# Notes on a nanobody design series against bacterial bS20

Target, small ribosomal subunit protein bS20 from Bacteria: MANTKTAKKQILVSRRNQERNVHFKTMLKTSIKKARTAMAGEDKEAAKAALDAAVKRIYKSATKRLIKKQNASRKVSRLMLAFNRQFGEKAEA

Starting binder, a nanobody, with residues in both chains numbered in sequence: QVKLQESGGGLVQPGGSLRLSCASSVPIASFIYMGWYRQAPGKQRELVAGIPLGGGAVYADSVKGRFTISRDDAKNTVFLQMNSLTTEDTAVYYCNALDFRRDEVYDYWGQGTQVTVSS

Modelled complex:
């Protein structure tokens, strides 16, 4: 059996990390939802502000290793596309 | 200082093809997102295509099926292959990269390259 003091420390550290990660993942999901909800409206300035906040949260989540950098990059790309679909000028004929 | 340089623009007839390149002064793997935007006269800049680190490119509906974005990390370059061009594709095309440092998002743009589709 590993050293009892070391094992107790690792259990405590692991539990704290898990609780923090759940909190940040919930904040990430909330931020993305707010951005998509704002994009469904007509206020471009509000939607842009919510988009910028979500992009910042996504990148911060990647820095904290809550999501992989590649996953963060994909989430940002999809949000940028969603914003452009709602408020960008389309090249449709 | 991060620098992005587009190349490959020019004059082409409808139905033609062009390949745009965006060379970066720093490793493109350091950016979390890169994309191509375009701006036609009198219009706002709009997203054309985006490429995340792990693949899974995204495209504006107007270019889907005709344009292909790709990246070459070893060459620090992002490409945009444009096929079946129409006059509606005439614009200045800009390379864009997002970087995240010290809890801030930094937004980098190239100078742009002109694409003109005309008979």
């Amino acid at each position: 059996m590993a050293n009892t003091k070391t094992a107790k420390k690792q259990i405590l550290v692991s539990r704290r990390n898990q609780e923090r990660n759940v909190h940040f993942k919930t904040m990430l999901k909330t931020s993305i939802k707010k951005a998509r909800t704002a994009m469904a409206g007509e206020d471009k300035e509000a939607a842009k502000a919510a988009l910028d906040a979500a992009v910042k949260r996504i990148y911060k989540s990647a820095t904290k290793r809550l999501i992989k950098k590649q996953n963060a990059s994909r989430k940002v790309s999809r949000l940028m596309l969603a914003f452009n679909r709602q408020f960008g000028e389309k090249a449709e004929a | 200082q991060v620098k992005l340089q587009e190349s490959g623009g020019g004059l082409v007839q409808p139905g033609g093809s062009l390949r745009l390149s965006c060379a970066s002064s720093v490793p493109i793997a350091s950016f979390i997102y890169m994309g191509w935007y375009r701006q036609a006269p009198g219009k706002q800049r709009e997203l054309v295509a985006g490429i995340p680190l792990g693949g899974g490119a995204v495209y504006a509906d107007s270019v889907k099926g005709r344009f292909t974005i790709s990246r070459d990390d070893a060459k620090n370059t992002v490409f945009l292959q444009m096929n079946s061009l129409t006059t509606e594709d005439t614009a200045v095309y800009y390379c864009n990269a997002l970087d995240f440092r010290r809890d801030e998002v930094y937004d980098y743009w190239g100078q742009g390259t002109q694409v003109t589709v005309s008979s």

All structures and outcomes here were computed, with binding predicted from a model's score of the interface; nothing was measured.

1. The first edit was L to W at position 53, in the binder's second binding loop (CDR2). The interaction between the target and the W53 variant was predicted to benefit, and the variant became the baseline. L53 had packed against target residues K69, Q70 and S73. W53 covered Y59, K69, A72 and S73, probably because a large aromatic side chain offers more surface. The modelled pose also shifted: the binder's I32 gave up its backbone hydrogen bond to S73, while G54 formed one there.

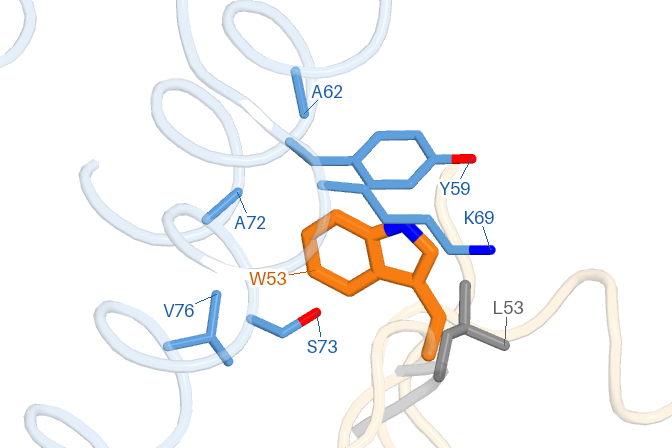
The L to W edit at position 53, with the old side chain in gray, the new one in orange, and target residues Y59, A62, K69, A72, S73 and V76 in blue. In every panel, a dashed line is a polar contact in that particular model; only those that persist from model to model count as bonds in the text.

2. Three edits were made together: Y to R at position 59 in CDR2, and D to G at 103 and V to I at 105, both in the third binding loop (CDR3). Modelled in complex with the target, this variant was seemingly a weaker binder, so the baseline stayed. D103 had formed salt bridges with the target's K56 and K60; G103 kept only a backbone hydrogen bond to K56. I105 moved from K56 to D52 and V55, and R59 found no steady contact. Losing a negative charge beside two lysines is a likely cause, though the edits were not separated.

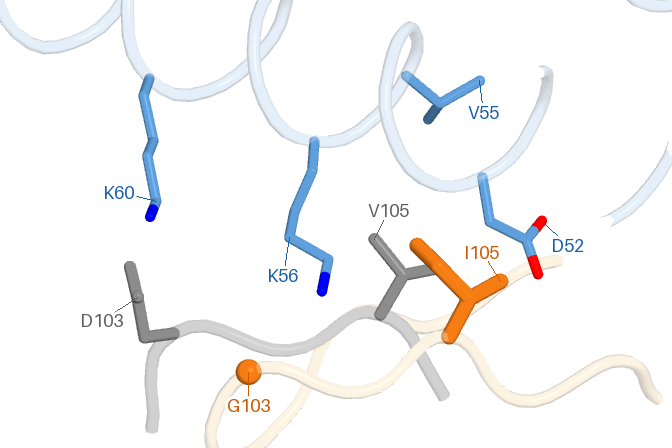
The V to I edit at position 105 and the D to G edit at 103, with target residues D52, V55, K56 and K60.

3. This step combined G to R at position 54 in CDR2 with L to V at 98 and F to W at 100 in CDR3. The variant was predicted to bind the target much less tightly than the baseline, which was kept. In the baseline, G54 made a backbone hydrogen bond to the target's S73, F100 packed against K56, Y59 and K60, and L98 had only slight contact with V55. The model found no dependable placement for the variant, so its new contacts cannot be read. Arginine's bulk at a glycine position may have been hard to fit, but any of the three edits could be responsible.

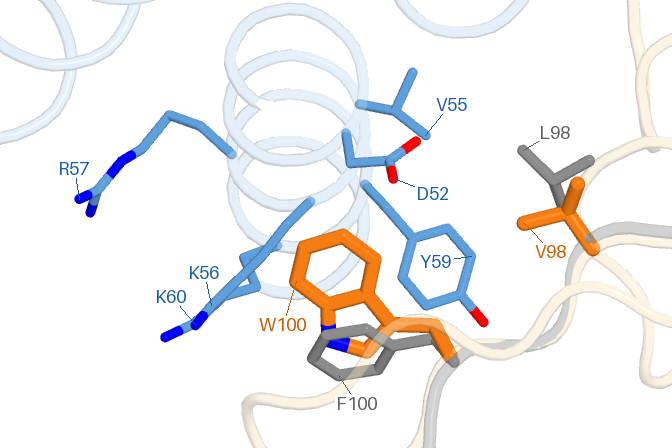
The F to W edit at position 100 and the L to V edit at 98, laid onto the earlier pose, with target residues D52, V55, K56, R57, Y59 and K60.

4. Two CDR2 edits came next: W to I at position 53 and V to Y at 58. Seemingly, the variant's predicted affinity for the target was far lower than the baseline's, and neither edit was kept. W53 had covered the target's Y59, K69, A72 and S73, while V58 packed against S77. No reliable pose came back to show what replaced those contacts. Isoleucine is smaller than tryptophan and not aromatic, so it probably could not cover the same patch; the part played by Y58 is unknown.

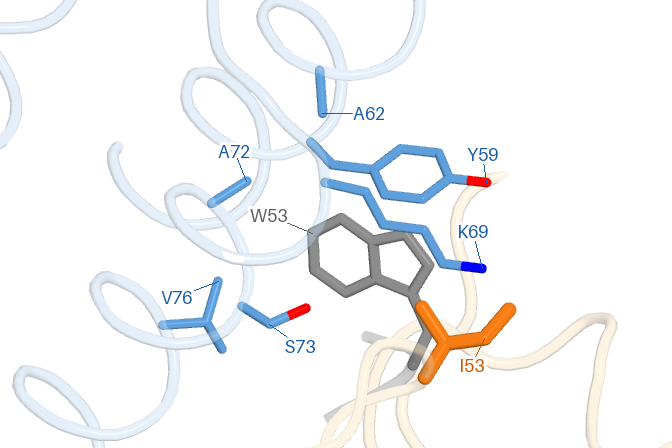
The W to I edit at position 53, laid onto the earlier pose, with target residues Y59, A62, K69, A72, S73 and V76.

5. The edits were D to S at position 103 and D to Y at 107, both in CDR3. The interaction between the target and this variant was predicted to suffer badly, and the baseline stood. D103 had bridged to the target's K56 and K60, and D107 to K48, although D107 also lay near the like-charged D52. The variant's own pose was too uncertain to interpret. Both edits removed a negative charge facing lysine, which probably hurt, but their shares cannot be divided.

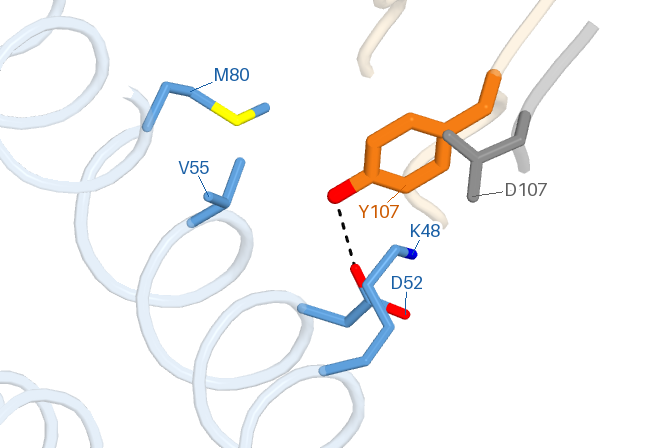
The D to Y edit at position 107, with target residues K48, D52, V55 and M80.

6. Here W to R at position 53 and G to S at 54, in CDR2, were joined by L to V at 98 in CDR3. The modelled complex suggested a far weaker binder, and the baseline was retained. W53 had packed against the target's Y59, K69, A72 and S73, G54 had given S73 a backbone hydrogen bond, and L98 had contributed little. The model could not place the variant with confidence. One plausible problem is that R53 put a positive charge where the baseline's tryptophan had lain against K69, but the three edits were not tested apart.

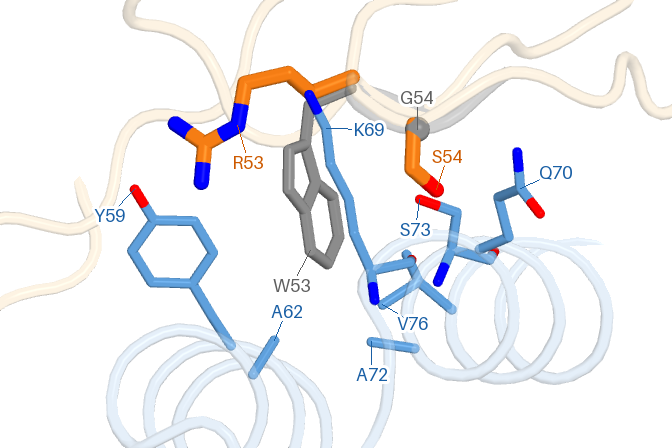
The W to R edit at position 53 and the G to S edit at 54, laid onto the earlier pose, with target residues Y59, A62, K69, Q70, A72, S73 and V76.

7. The edits were S to N at position 30 in the first binding loop (CDR1), Y to I at 59 in CDR2 and D to R at 103 in CDR3. This variant was predicted to bind the target far less tightly than the baseline, so none was carried forward. S30 and Y59 had made only marginal contact, with the target's Y59 and L81 respectively. D103 had held salt bridges to K56 and K60. With no trustworthy pose for the variant, the best inference is that R103 set positive charge against positive charge.

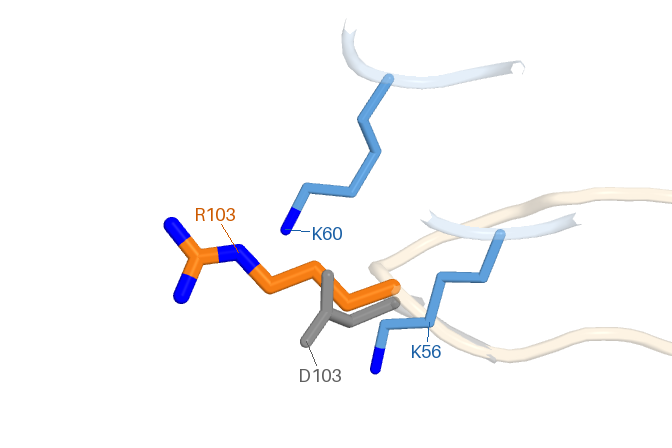
The D to R edit at position 103, laid onto the earlier pose, with target residues K56 and K60.

8. A single edit was made, I to N at position 32 in CDR1. Seemingly, the variant's predicted affinity for the target was far lower than the baseline's, which remained in place. I32 had packed against the target's V55 and Y59. What N32 did instead is unclear, since its pose was not resolved with confidence. Exchanging a greasy side chain for a polar one probably weakened that packing. As the only change, this edit accounts for the result on this baseline.

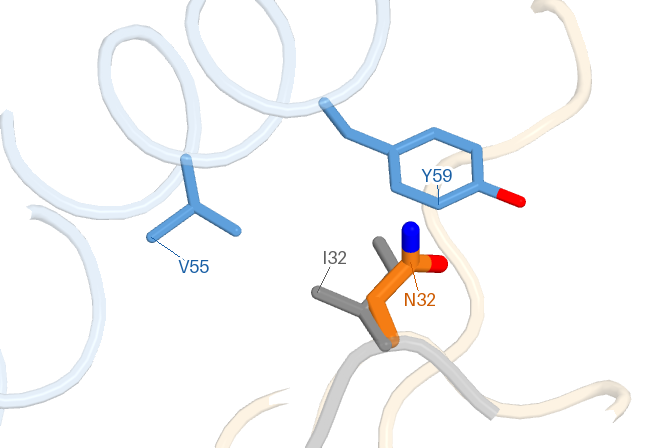
The I to N edit at position 32, laid onto the earlier pose, with target residues V55 and Y59.

9. Another lone edit followed, G to M at position 56 in CDR2. The interaction between the target and the M56 variant was predicted to suffer severely, and the baseline was unchanged. G56 had offered the target's S77 a backbone hydrogen bond. The variant gave no pose firm enough to show whether that bond survived. A long side chain where there had been none may have disturbed the loop, but the contacts do not show this directly.

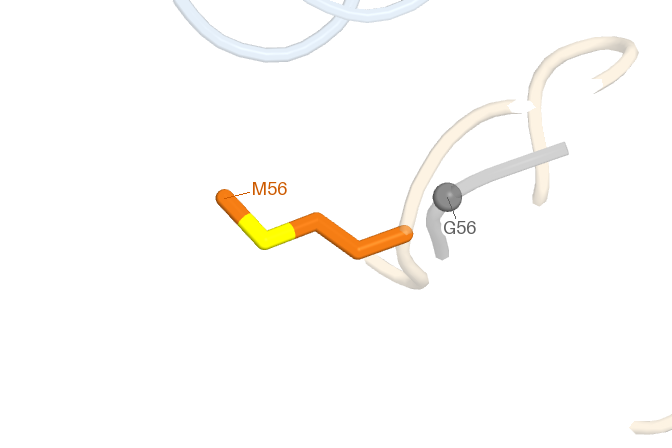
The G to M edit at position 56, with no target residue close enough to be drawn.

10. This step paired G to L at position 55 in CDR2 with D to P at 107 in CDR3. Modelled with the target, the variant was seemingly a much weaker binder, and the baseline held. G55 had only brushed the target's S73, while D107 had formed a salt bridge with K48. The prediction offered no settled arrangement for the new residues. Proline carries no charge, so the bridge to K48 could not persist, but L55 may have mattered as much.

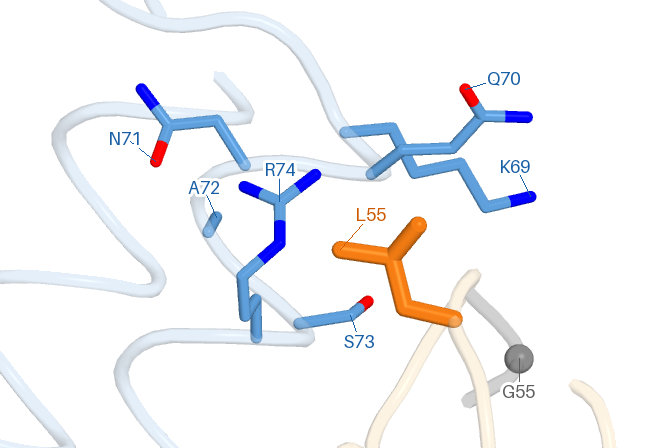
The G to L edit at position 55, laid onto the earlier pose, with target residues K69, Q70, N71, A72, S73 and R74.

11. The three edits were Y to D at position 33 in CDR1, and P to E at 52 and V to I at 58 in CDR2. The variant was predicted to bind the target far less tightly than the baseline, and it was set aside. Y33 had packed against the target's M80, P52 against S73 and V58 against S77. No clear pose emerged for the replacements. A charged aspartate is a poor partner for the greasy M80, which may be part of the reason, though the edits were not isolated.

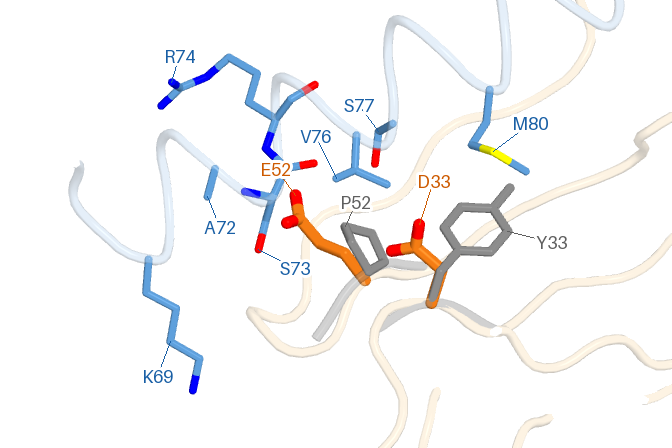
The P to E edit at position 52 and the Y to D edit at 33, laid onto the earlier pose, with target residues K69, A72, S73, R74, V76, S77 and M80.

12. V to F at position 58 in CDR2 was combined with F to Y at 100 and V to Y at 105 in CDR3. Seemingly, this variant's predicted affinity for the target was higher than the baseline's, and it became the new baseline. F58 kept V58's contact with the target's S77 and added M80 and L81, probably because its larger aromatic ring covers more greasy surface. Y100 kept F100's contacts with K56, Y59 and K60, while Y105 packed against D52 instead of K56. These changes outweighed the loss of D103's two contacts with K56 and D107's salt bridge with K48, but no single edit can be credited.

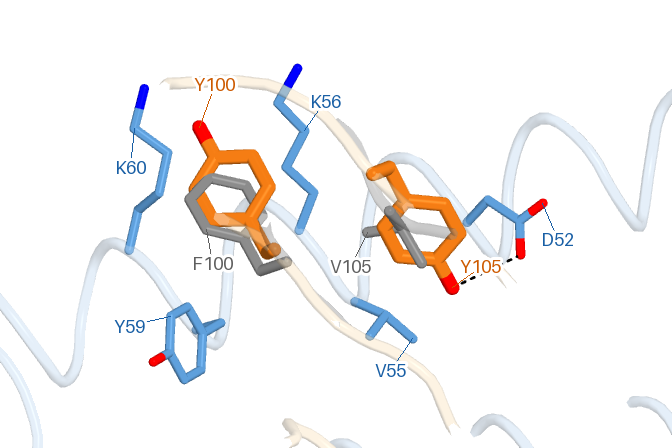
The F to Y edit at position 100 and the V to Y edit at 105, with target residues D52, V55, K56, Y59 and K60.

13. I to N at position 32 in CDR1 was tried again, now with D to H at 107 in CDR3. The interaction between the target and this variant was predicted to benefit, and both edits entered the baseline. N32 kept I32's packing against the target's Y59 but lost V55. Position 107 was marginal throughout, shifting from K48 to D52. Elsewhere L47 gained M80 and L98 gained Y59, while W53 lost Y59 and A72. The contacts do not explain why N32 fared better here than alone in step 8; both the baseline and the accompanying edit differed.

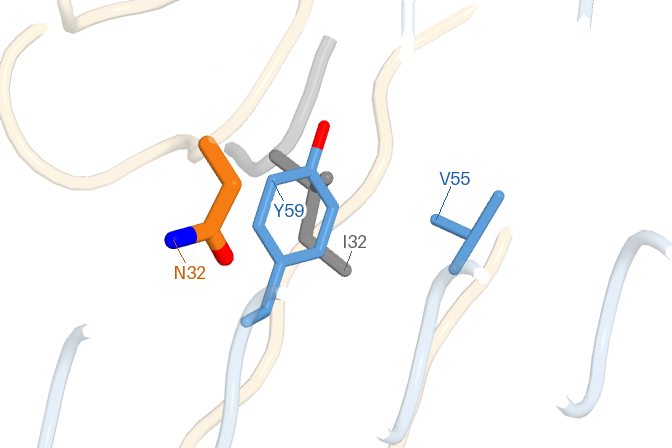
The I to N edit at position 32, with target residues V55 and Y59.

14. The only edit was A to P at position 57 in CDR2. Modelled in complex with the target, the P57 variant was seemingly no different as a binder, and the baseline was kept. Neither A57 nor P57 made steady contact with the target. Around them, W53 and G55 gained backbone hydrogen bonds to S73 while G54 lost its own, and W53 no longer packed against K69. These gains and losses probably came close to cancelling.

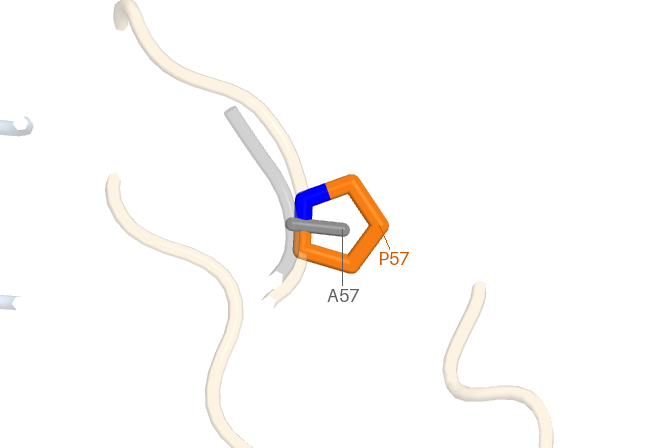
The A to P edit at position 57, with no target residue close enough to be drawn.

15. Y to I at position 33 in CDR1 was combined with L to V at 98 and Y to Q at 105 in CDR3. The variant was predicted to bind the target more tightly than the baseline, and it took over that role. I33 still packed against the target's M80, while V98 had less contact with Y59 than L98 had. Y105 had packed against D52, V55, K56 and Y59; Q105 kept only K56 but used its side chain to hydrogen bond to the backbone of D52 and K56. That polar pairing may have helped, as may W53's renewed packing on Y59 and A72 and new contact with A62. The edits were not separated.

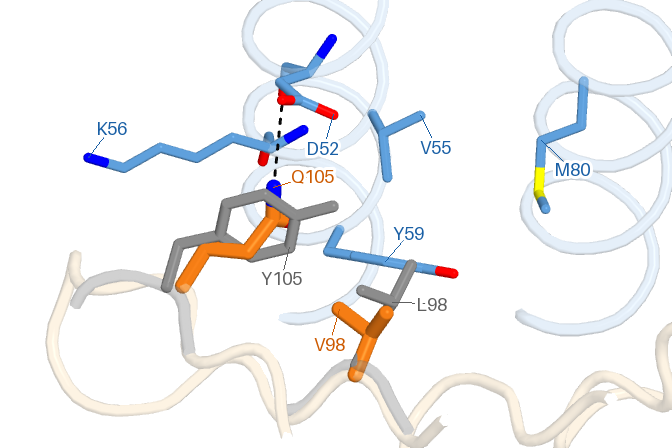
The Y to Q edit at position 105 and the L to V edit at 98, with target residues D52, V55, K56, Y59 and M80.

16. The edits were I to R at position 33 in CDR1, F to V at 58 in CDR2 and Q to V at 105 in CDR3. Seemingly, the variant's predicted affinity for the target was far lower than the baseline's, and the baseline stayed. I33 had packed against the target's M80, F58 against S77, M80 and L81, and Q105 had bonded to the backbone of D52 and K56. The variant's pose could not be trusted. Valine cannot make Q105's side-chain hydrogen bonds, which may have contributed, but the blame cannot be assigned to one edit.

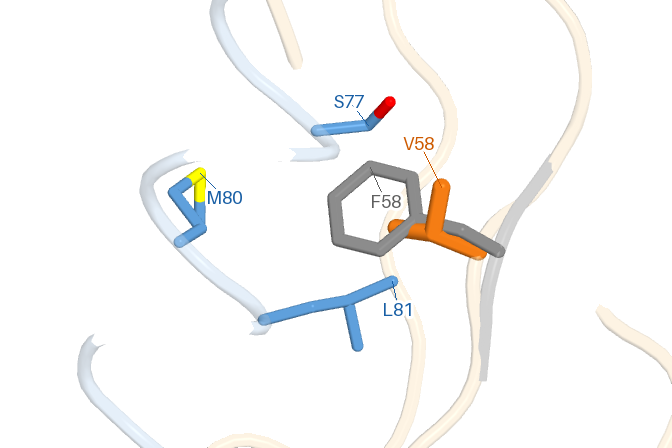
The F to V edit at position 58, laid onto the earlier pose, with target residues S77, M80 and L81.

The best design overall was the one from step 15, predicted to bind far better than the starting binder: QVKLQESGGGLVQPGGSLRLSCASSVPIASFNIMGWYRQAPGKQRELVAGIPWGGGAFYADSVKGRFTISRDDAKNTVFLQMNSLTTEDTAVYYCNAVDYRRDEQYHYWGQGTQVTVSS

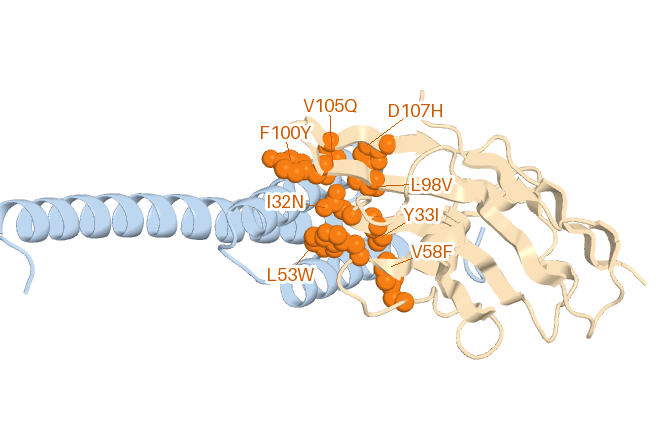
The whole final complex, with the target in pale blue, the binder in pale orange, and the side chains that differ from the start shown as orange spheres.

## What this target wants from a binder

The predictions favor a broad aromatic side chain at position 53, lying over the target's Y59, A62, K69 and A72. W beat L there as a lone edit, while I and R appeared only in losing combinations. At 58, F is favored for reaching S77, M80 and L81, although it won alongside other edits. Position 33 also meets M80: Y and I both served, while D and R came only in losing sets.

In CDR3, an aromatic residue at 100 suits K56, Y59 and K60. Y won in company and W lost in company, so the choice of ring is less certain. D at 103 looks worth keeping beside the lysines, since G, S and R all came in losing sets. Q at 105 is favored for its hydrogen bonds to the backbone of D52 and K56, again with some doubt. Position 32 depends on context: N lost alone but later won with H at 107. V at 98 appeared in both losing and winning sets, so it teaches little.

The framework contacts from Q44 to K44, L47 to M80 and N84, and D61 to R85 were never edited, and keeping them is the cautious choice. The clearest thing to avoid is bulk at G56, where M alone was heavily penalized. Changes at G54 and G55 also lost, but always in company. Added positive charge is a poor bet on this lysine-rich surface: R at 33, 53, 54, 59 and 103 featured only in losing variants, though never alone.